# A nanobody against a Bacillales glyoxalase-family protein

The target is a glyoxalase/fosfomycin resistance/dioxygenase domain-containing protein from Bacillales.

Target sequence: MKVLGYRYVTVSKDNMDMVNFFENTLGIPNSWEQSEDYQGGVFKAGDSWLEFWKTSEGMPEMTMLQVIVDDADEYAEYVKSNGVEVQGPMKEHGEKMYSLTAPNGMPVTIQSSVTMD

Starting nanobody, numbered sequentially along the chain: QVQLQESGGGLVQAGGSLRLSCTTSGFIIGKDNMSWFRQAPGEEREFVGAISSKGGSTDYADSVKGRFTISRDNAKNTFYLQMNSLKTEDTAVYYCARIWRIPGIWIPLVWGQGTQVTVSS

Here is the predicted structure of the unmutated complex.
Amino acid sequence: MKVLGYRYVTVSKDNMDMVNFFENTLGIPNSWEQSEDYQGGVFKAGDSWLEFWKTSEGMPEMTMLQVIVDDADEYAEYVKSNGVEVQGPMKEHGEKMYSLTAPNGMPVTIQSSVTMD
Amino acid sequence: QVQLQESGGGLVQAGGSLRLSCTTSGFIIGKDNMSWFRQAPGEEREFVGAISSKGGSTDYADSVKGRFTISRDNAKNTFYLQMNSLKTEDTAVYYCARIWRIPGIWIPLVWGQGTQVTVSS
Repeated sequence: MKVLGYRYVTVSKDNMDMVNFFENTLGIPNSWEQSEDYQGGVFKAGDSWLEFWKTSEGMPEMTMLQVIVDDADEYAEYVKSNGVEVQGPMKEHGEKMYSLTAPNGMPVTIQSSVTMD
Repeated sequence: QVQLQESGGGLVQAGGSLRLSCTTSGFIIGKDNMSWFRQAPGEEREFVGAISSKGGSTDYADSVKGRFTISRDNAKNTFYLQMNSLKTEDTAVYYCARIWRIPGIWIPLVWGQGTQVTVSS
């Protein structure tokens, strides 16, 4: 079981201000090209990311953490053995994901890449 | 509080069909992405398919492509799963979910209570 990185993800009505702050005040490149459907920013630091998304229909306000691991199935079994309810797996387009809720109510995912054929 | 309620589950013979419904309260379904998941006995909950907020885009797990169809009627605040050519391996509790989507990921926000589908040989 190995953690490869963390992705801290927020959705907020004011997040374009955060995107501007990170990009223009802190000088950190935004890896996201804006689109009509997804306005925001992705700010990479090695194997970890910060994501700031503007609220939209289907994307309400939220803060969550993604734990990127080498094997999501193995991690999920370990977490369940500690008595925590885990939802999944949810497989989508090259990734496998499990979800749970942190003690403070924050959504957390444990996810890994699925080997493509 | 947002509530999701599945219905339409039951016992069906292999090769048969069922239509599941999911009704919602506490939000307008036409502004949310919705998904079906299922959980077989002793297995983890797995993605079945999803439909966009306006109904123009659908996605399906490979195991159900061509047999299952997802649709929505936003006027009735209802979300559907049509299951055809059912197999015994489709036996599971089926859940509807309101999902939060960003590029590259689905996050289930709200789960329904589930409805049992049993496919006999």

Every structure and outcome here reflects a computational prediction of the interface, and none was measured in a lab.

## CDR1 and CDR3

I'm tempted to drop the binder change K31D. Would that mean missing a better binder? No, it is predicted to bind about the same, so the starting nanobody remains the working design. In CDR1, K31 forms a backbone hydrogen bond with target G58. The aspartate candidate cannot be placed reliably, leaving that bond's fate unknown.

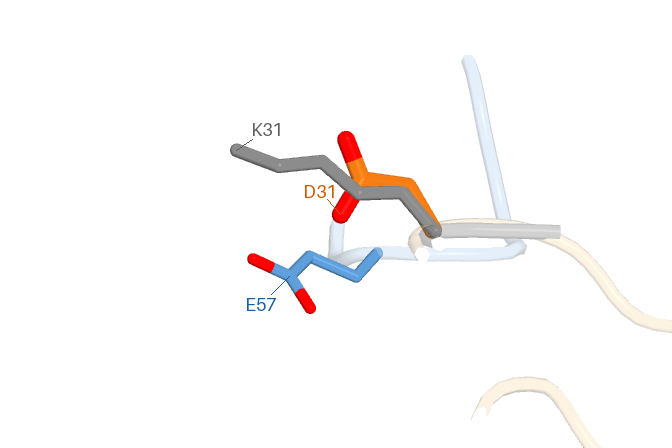
K31D laid onto the earlier pose near target E57, with the old side chain gray, the new one orange and target residues blue. Each close-up shows one of several predicted models, with close polar atoms joined by dashes; some don't hold up in repeat predictions, and the text doesn't count them.

Is R101K something I'd regret ordering? Not really; predicted binding is unchanged, and R101 stays. Both side chains are long and positive, and at this CDR3 position both only graze target Y38, G58 and M59.

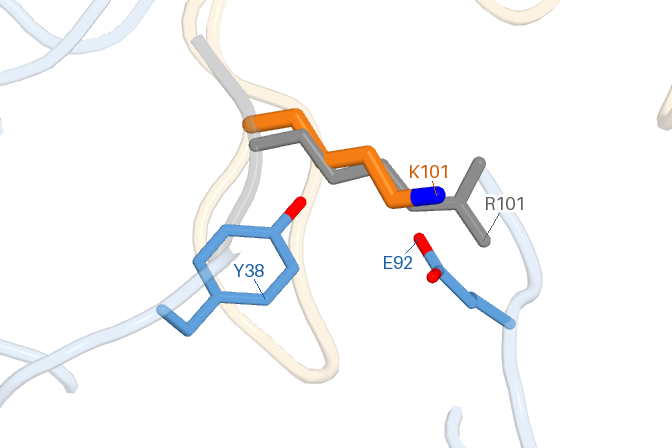
R101K with target Y38 and E92.

Imagine the working design with only P103I changed. How would its affinity compare? Predicted affinity is lower. P103 in CDR3 rests against target W32, Y38 and W53, aromatic partners that suit a proline ring. The isoleucine candidate has no dependable pose, so a poorer fit there is only an inference.

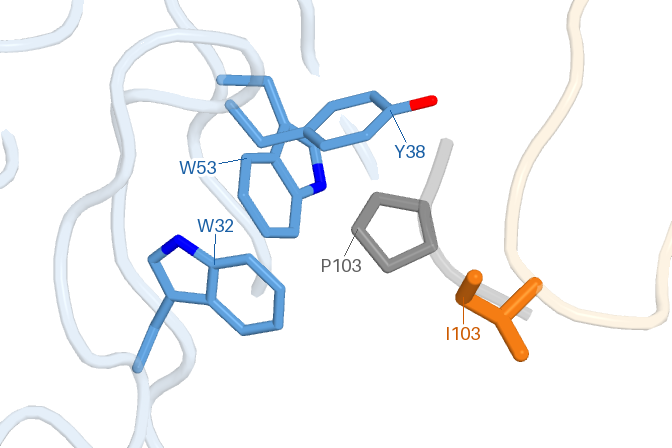
P103I laid onto the earlier pose, with target W32, Y38 and W53.

How does W106R bind compared with the working design? About equally in the prediction, so it is not kept. W106 in CDR3 lies against target E92 and hydrogen-bonds to it. Arginine could in principle pair with that glutamate, but its placement is too uncertain to tell.

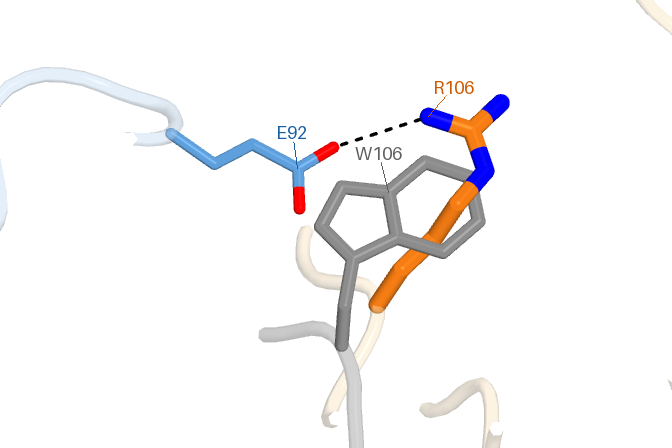
W106R beside target E92.

Would I105R disrupt binding? No, it greatly enhances predicted binding and enters the working design. I105 in CDR3 leans on target M97, whereas arginine forms a salt bridge with target E51 and lies against E92. A long, positive side chain probably suits these acidic surroundings.

Other contacts shift too. Binder G104 gains a backbone hydrogen bond to target H93, binder P108 meets target M97, and binder W111 hydrogen-bonds to target S99. Binder I102 loses its contact with target V9.

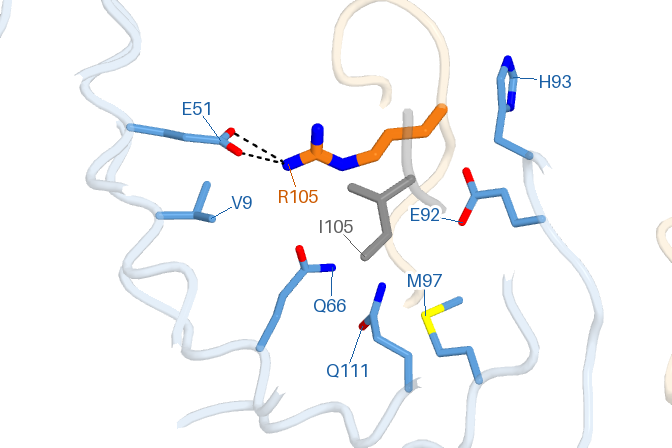
I105R among target residues including E51, E92, H93 and M97.

If I dropped I102W, would I miss a better binder? No, drop it; predicted binding declines sharply. I102 in CDR3 nestles against target W53 and M59. Tryptophan may be too bulky for that space, though there is no trustworthy pose to confirm it.

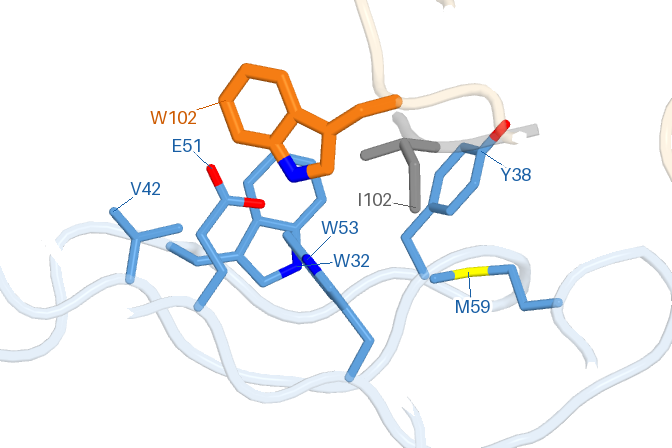
I102W with nearby target residues including Y38, W53 and M59.

Would I regret ordering P108A? Not really; modelled binding is about the same, and P108 stays. Alanine gives up this CDR3 proline's contacts with target M90 and M97. Meanwhile binder R98 settles against target P60, which may compensate.

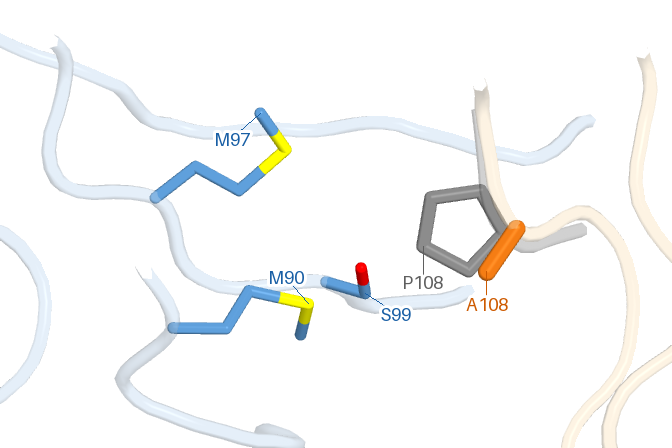
P108A with target M90, M97 and S99.

## CDR1 and CDR2 beside the target's E57–P60 loop

Suppose a candidate differs only by D32K. Where would its affinity fall? Below the working design's, according to the prediction. D32 in CDR1 just brushes target P60, and lysine finds no lasting partner, although binder E44 gains contact with target K96. These contacts don't explain the decline.

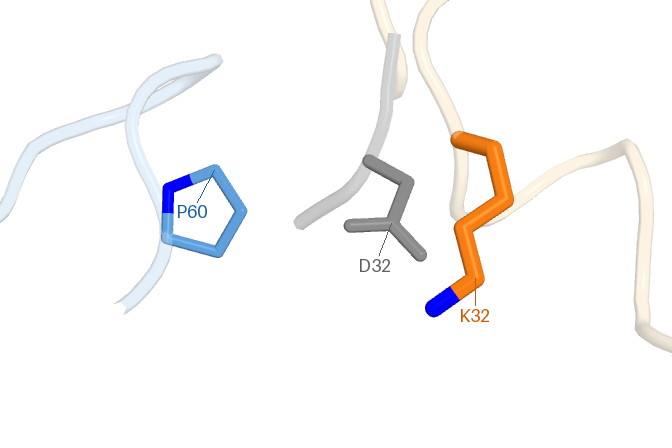
D32K near target P60.

How does the S53R candidate compare? It is predicted to bind more weakly. S53 in CDR2 skims target E57 and G58, while arginine presses against E57. Despite the opposite charges, no salt bridge appears, and the cause of the loss is unclear.

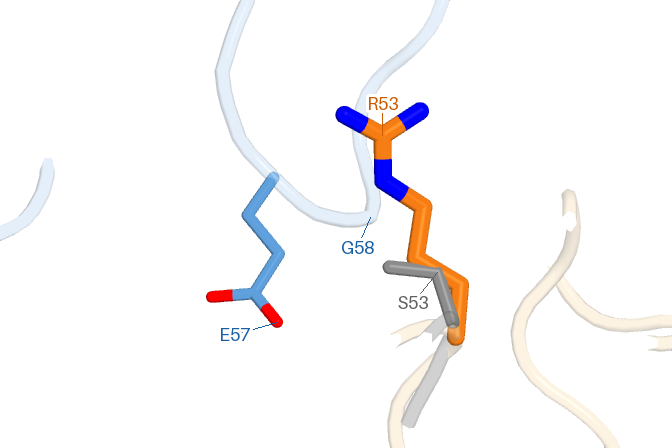
S53R with target E57 and G58.

## The target's strands and neighbouring loops

Would R105H disrupt binding? Yes, severely, in the prediction. Histidine loses the salt bridge with target E51 and makes only glancing contact with E51, Q66, E92 and H93. It is shorter and mostly uncharged, which, alongside the earlier isoleucine, suggests that reach and charge matter here.

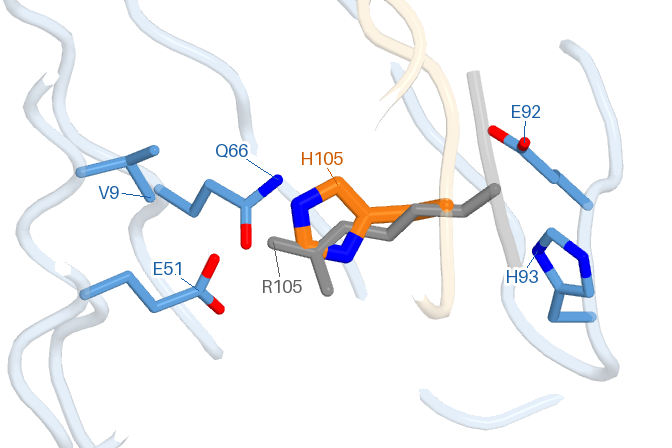
R105H with target V9, E51, Q66, E92 and H93.

Would skipping K31L mean missing a better binder? No, predicted binding declines. Leucine only brushes target G58 and P60, losing the backbone bond to G58, and binder W111 loses its bond to target S99. Since aspartate was tolerated earlier, this position may favor polarity more than a particular charge.

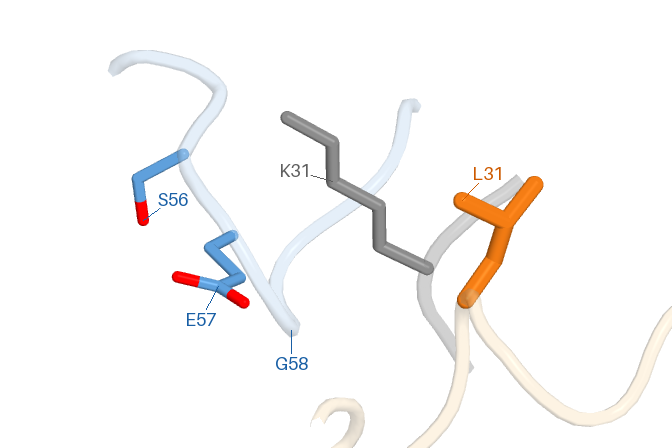
K31L beside target S56, E57 and G58.

Is L109F an order I'd regret? Not really; computed binding holds level, and L109 stays. Either hydrophobic side chain at this CDR3 position lies against target M62 and P107. Binder P108 loses contact with target M97, at no evident cost.

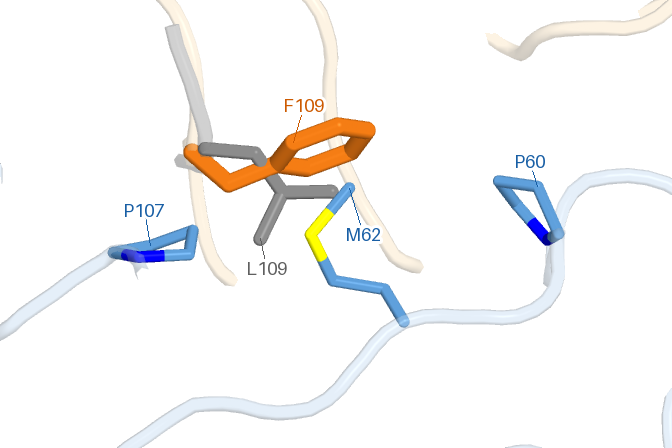
L109F with target P60, M62 and P107.

Picture the working design with S53E. How would its affinity compare? It is expected to be lower. Glutamate turns serine's light touch into packing against target E57 and a hydrogen bond to the G58 backbone. Binder S52 and G56 also bond to target E57.

In the binder's framework, however, E44 loses contact with target P89, and R45 loses its hydrogen bonds to target Q87 and P89. The gains in CDR2 may come at the framework's expense.

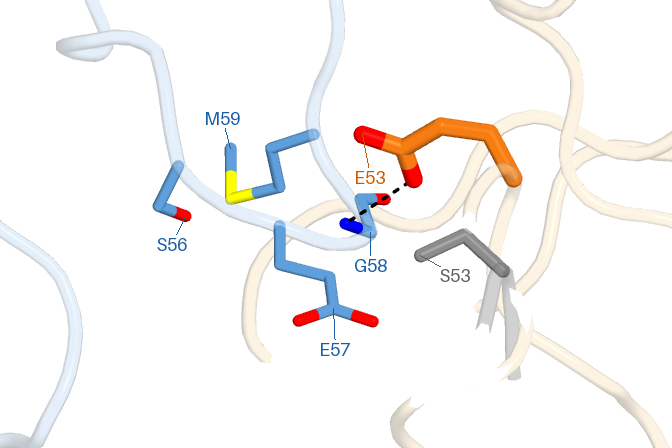
S53E with target S56, E57, G58 and M59.

How does P108S bind relative to the working design? More weakly, the prediction says. Serine trades proline's packing against target M90 and M97 for a faint touch on S99, and binder W111 loses its bond to target S99. Alanine shed the same packing without penalty, so serine's polarity or the lost bond is a likelier cause.

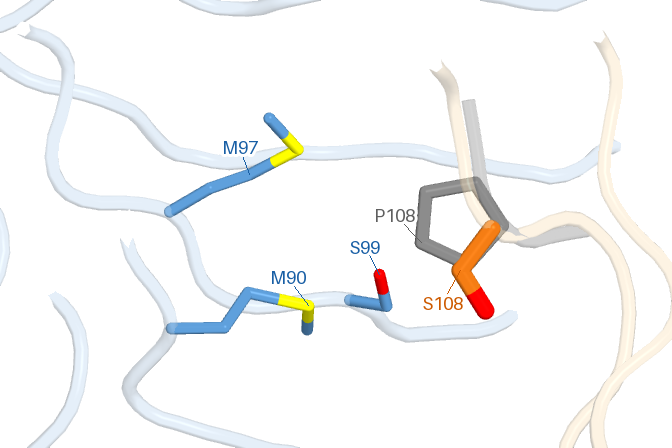
P108S with target M90, M97 and S99.

## Along the CDR3 loop

Would P103V disrupt binding? Yes, predicted binding suffers. Valine keeps proline's contacts with target W32 and Y38 but loses W53. Isoleucine also fared worse, suggesting that proline's ring shape or backbone restraint matters beyond simple hydrophobicity.

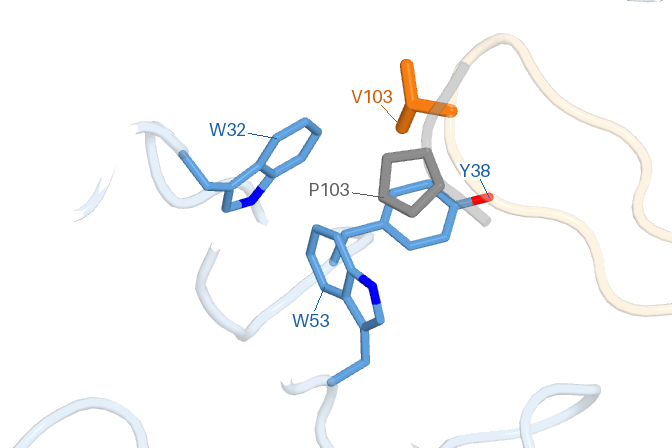
P103V with target W32, Y38 and W53.

I'm tempted to drop I107L. Would I miss a better binder? Yes, keep it; it is predicted to bind better and joins the working design. Leucine retains isoleucine's contact with target M64 and also reaches V9. Moving the side chain's branch point seems to improve the fit to this hydrophobic patch.

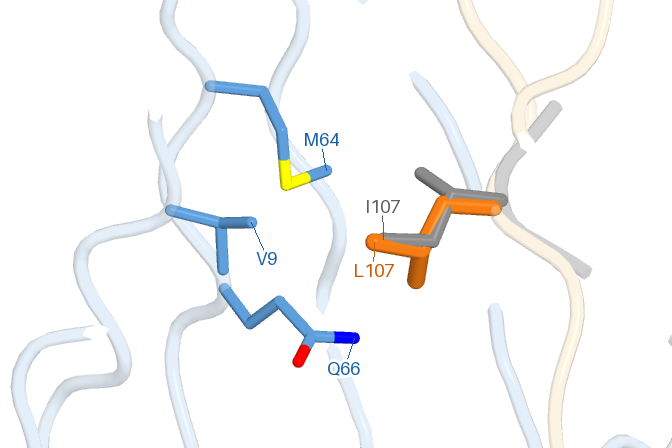
I107L with target V9, M64 and Q66.

Would I regret ordering R101P? No, it improves predicted binding and is carried forward. By now R101 makes a backbone hydrogen bond to target Y38. Proline preserves it, adds packing against target M59 and may stiffen the loop in a useful shape.

Elsewhere, binder N33 bonds to the backbone of target G58, and binder L109 reaches target M64. Binder E44 loses a salt bridge with target K91, while binder K54 and W100 part from target E57 and V9, respectively, so the gain is hard to assign to one contact.

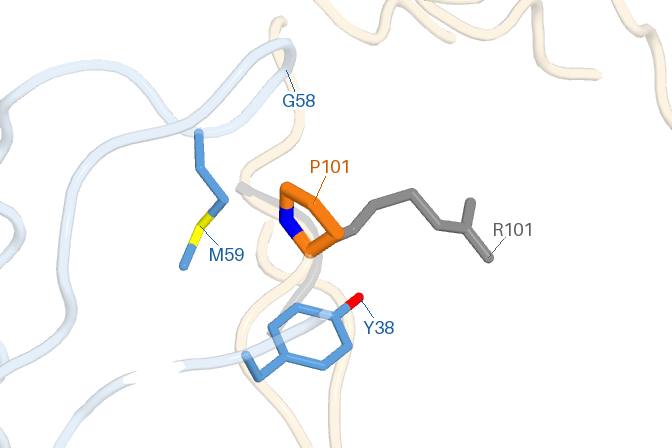
R101P with target Y38, G58 and M59.

Imagine changing only G104F. How would affinity compare? Predicted affinity is far lower. G104 scarcely meets target H93, and the phenylalanine candidate cannot be positioned with confidence. The loop may need glycine's small size or unusual backbone angles.

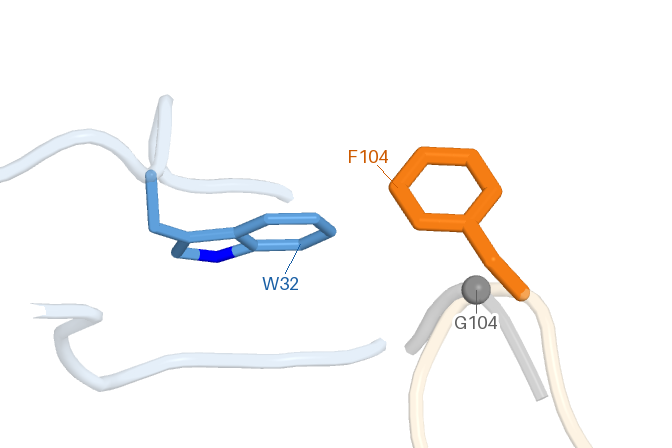
G104F near target W32.

How does W106M bind compared with the working design? Much the same in the prediction, so W106 stays. Tryptophan now only grazes target E92 and H93. Methionine makes a backbone hydrogen bond to target E92, and binder R105 gains a bond to target Q66, with no clear benefit.

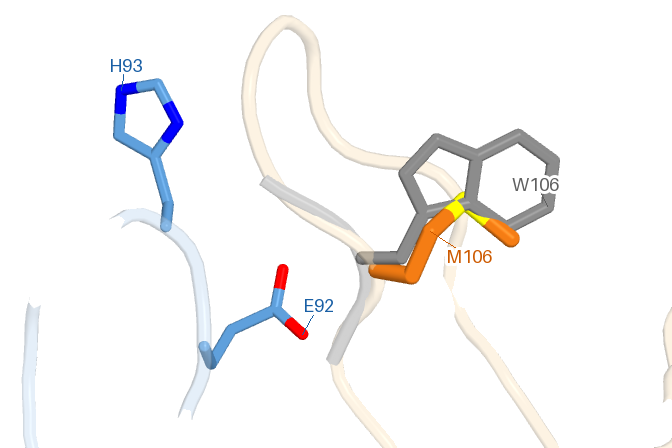
W106M with target E92 and H93.

## The whole interface

The best design is R101P/I105R/I107L. It is predicted to bind far better than the starting nanobody, with moderate confidence in its modelled interface.

Final sequence: QVQLQESGGGLVQAGGSLRLSCTTSGFIIGKDNMSWFRQAPGEEREFVGAISSKGGSTDYADSVKGRFTISRDNAKNTFYLQMNSLKTEDTAVYYCARIWPIPGRWLPLVWGQGTQVTVSS

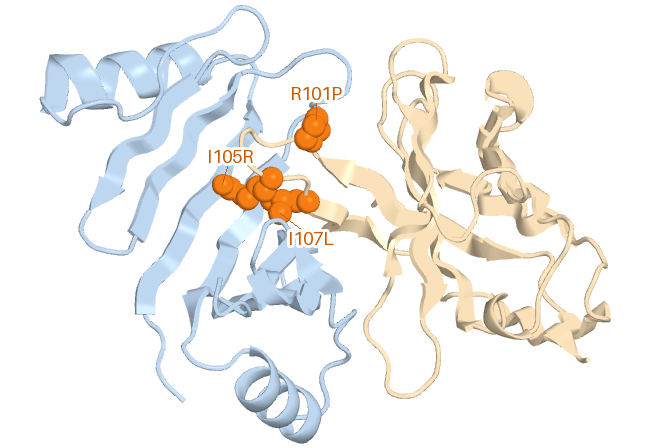
The final complex, with the target pale blue, the binder pale orange and the R101P/I105R/I107L side chains as orange spheres.

The predictions favor an interface carried mainly by CDR3, above all by a long, positive side chain at 105 that reaches target E51. Around it they favor compact hydrophobic residues: P101 against target M59, I102 against target V9, W53 and M59, and P103 against target W32, Y38 and W53. Leucine is preferred to isoleucine at 107, although in the final model it lies against target E92.

Binder W100 and L109 cover the surface around target M62. CDR1 bonds to the backbone of target G58, and binder framework residues Q39, E44, R45 and W111 engage the target's Q87–K91 stretch.

Binder position 106 tolerates arginine or methionine, 108 alanine and 109 phenylalanine, all without predicted gain. The predictions argue most strongly against large aromatics at 102 or 104 and histidine at 105. They also disfavor branched replacements for P103, serine at 108, leucine at 31, lysine at 32 and long side chains of either charge at 53, even where these add contacts.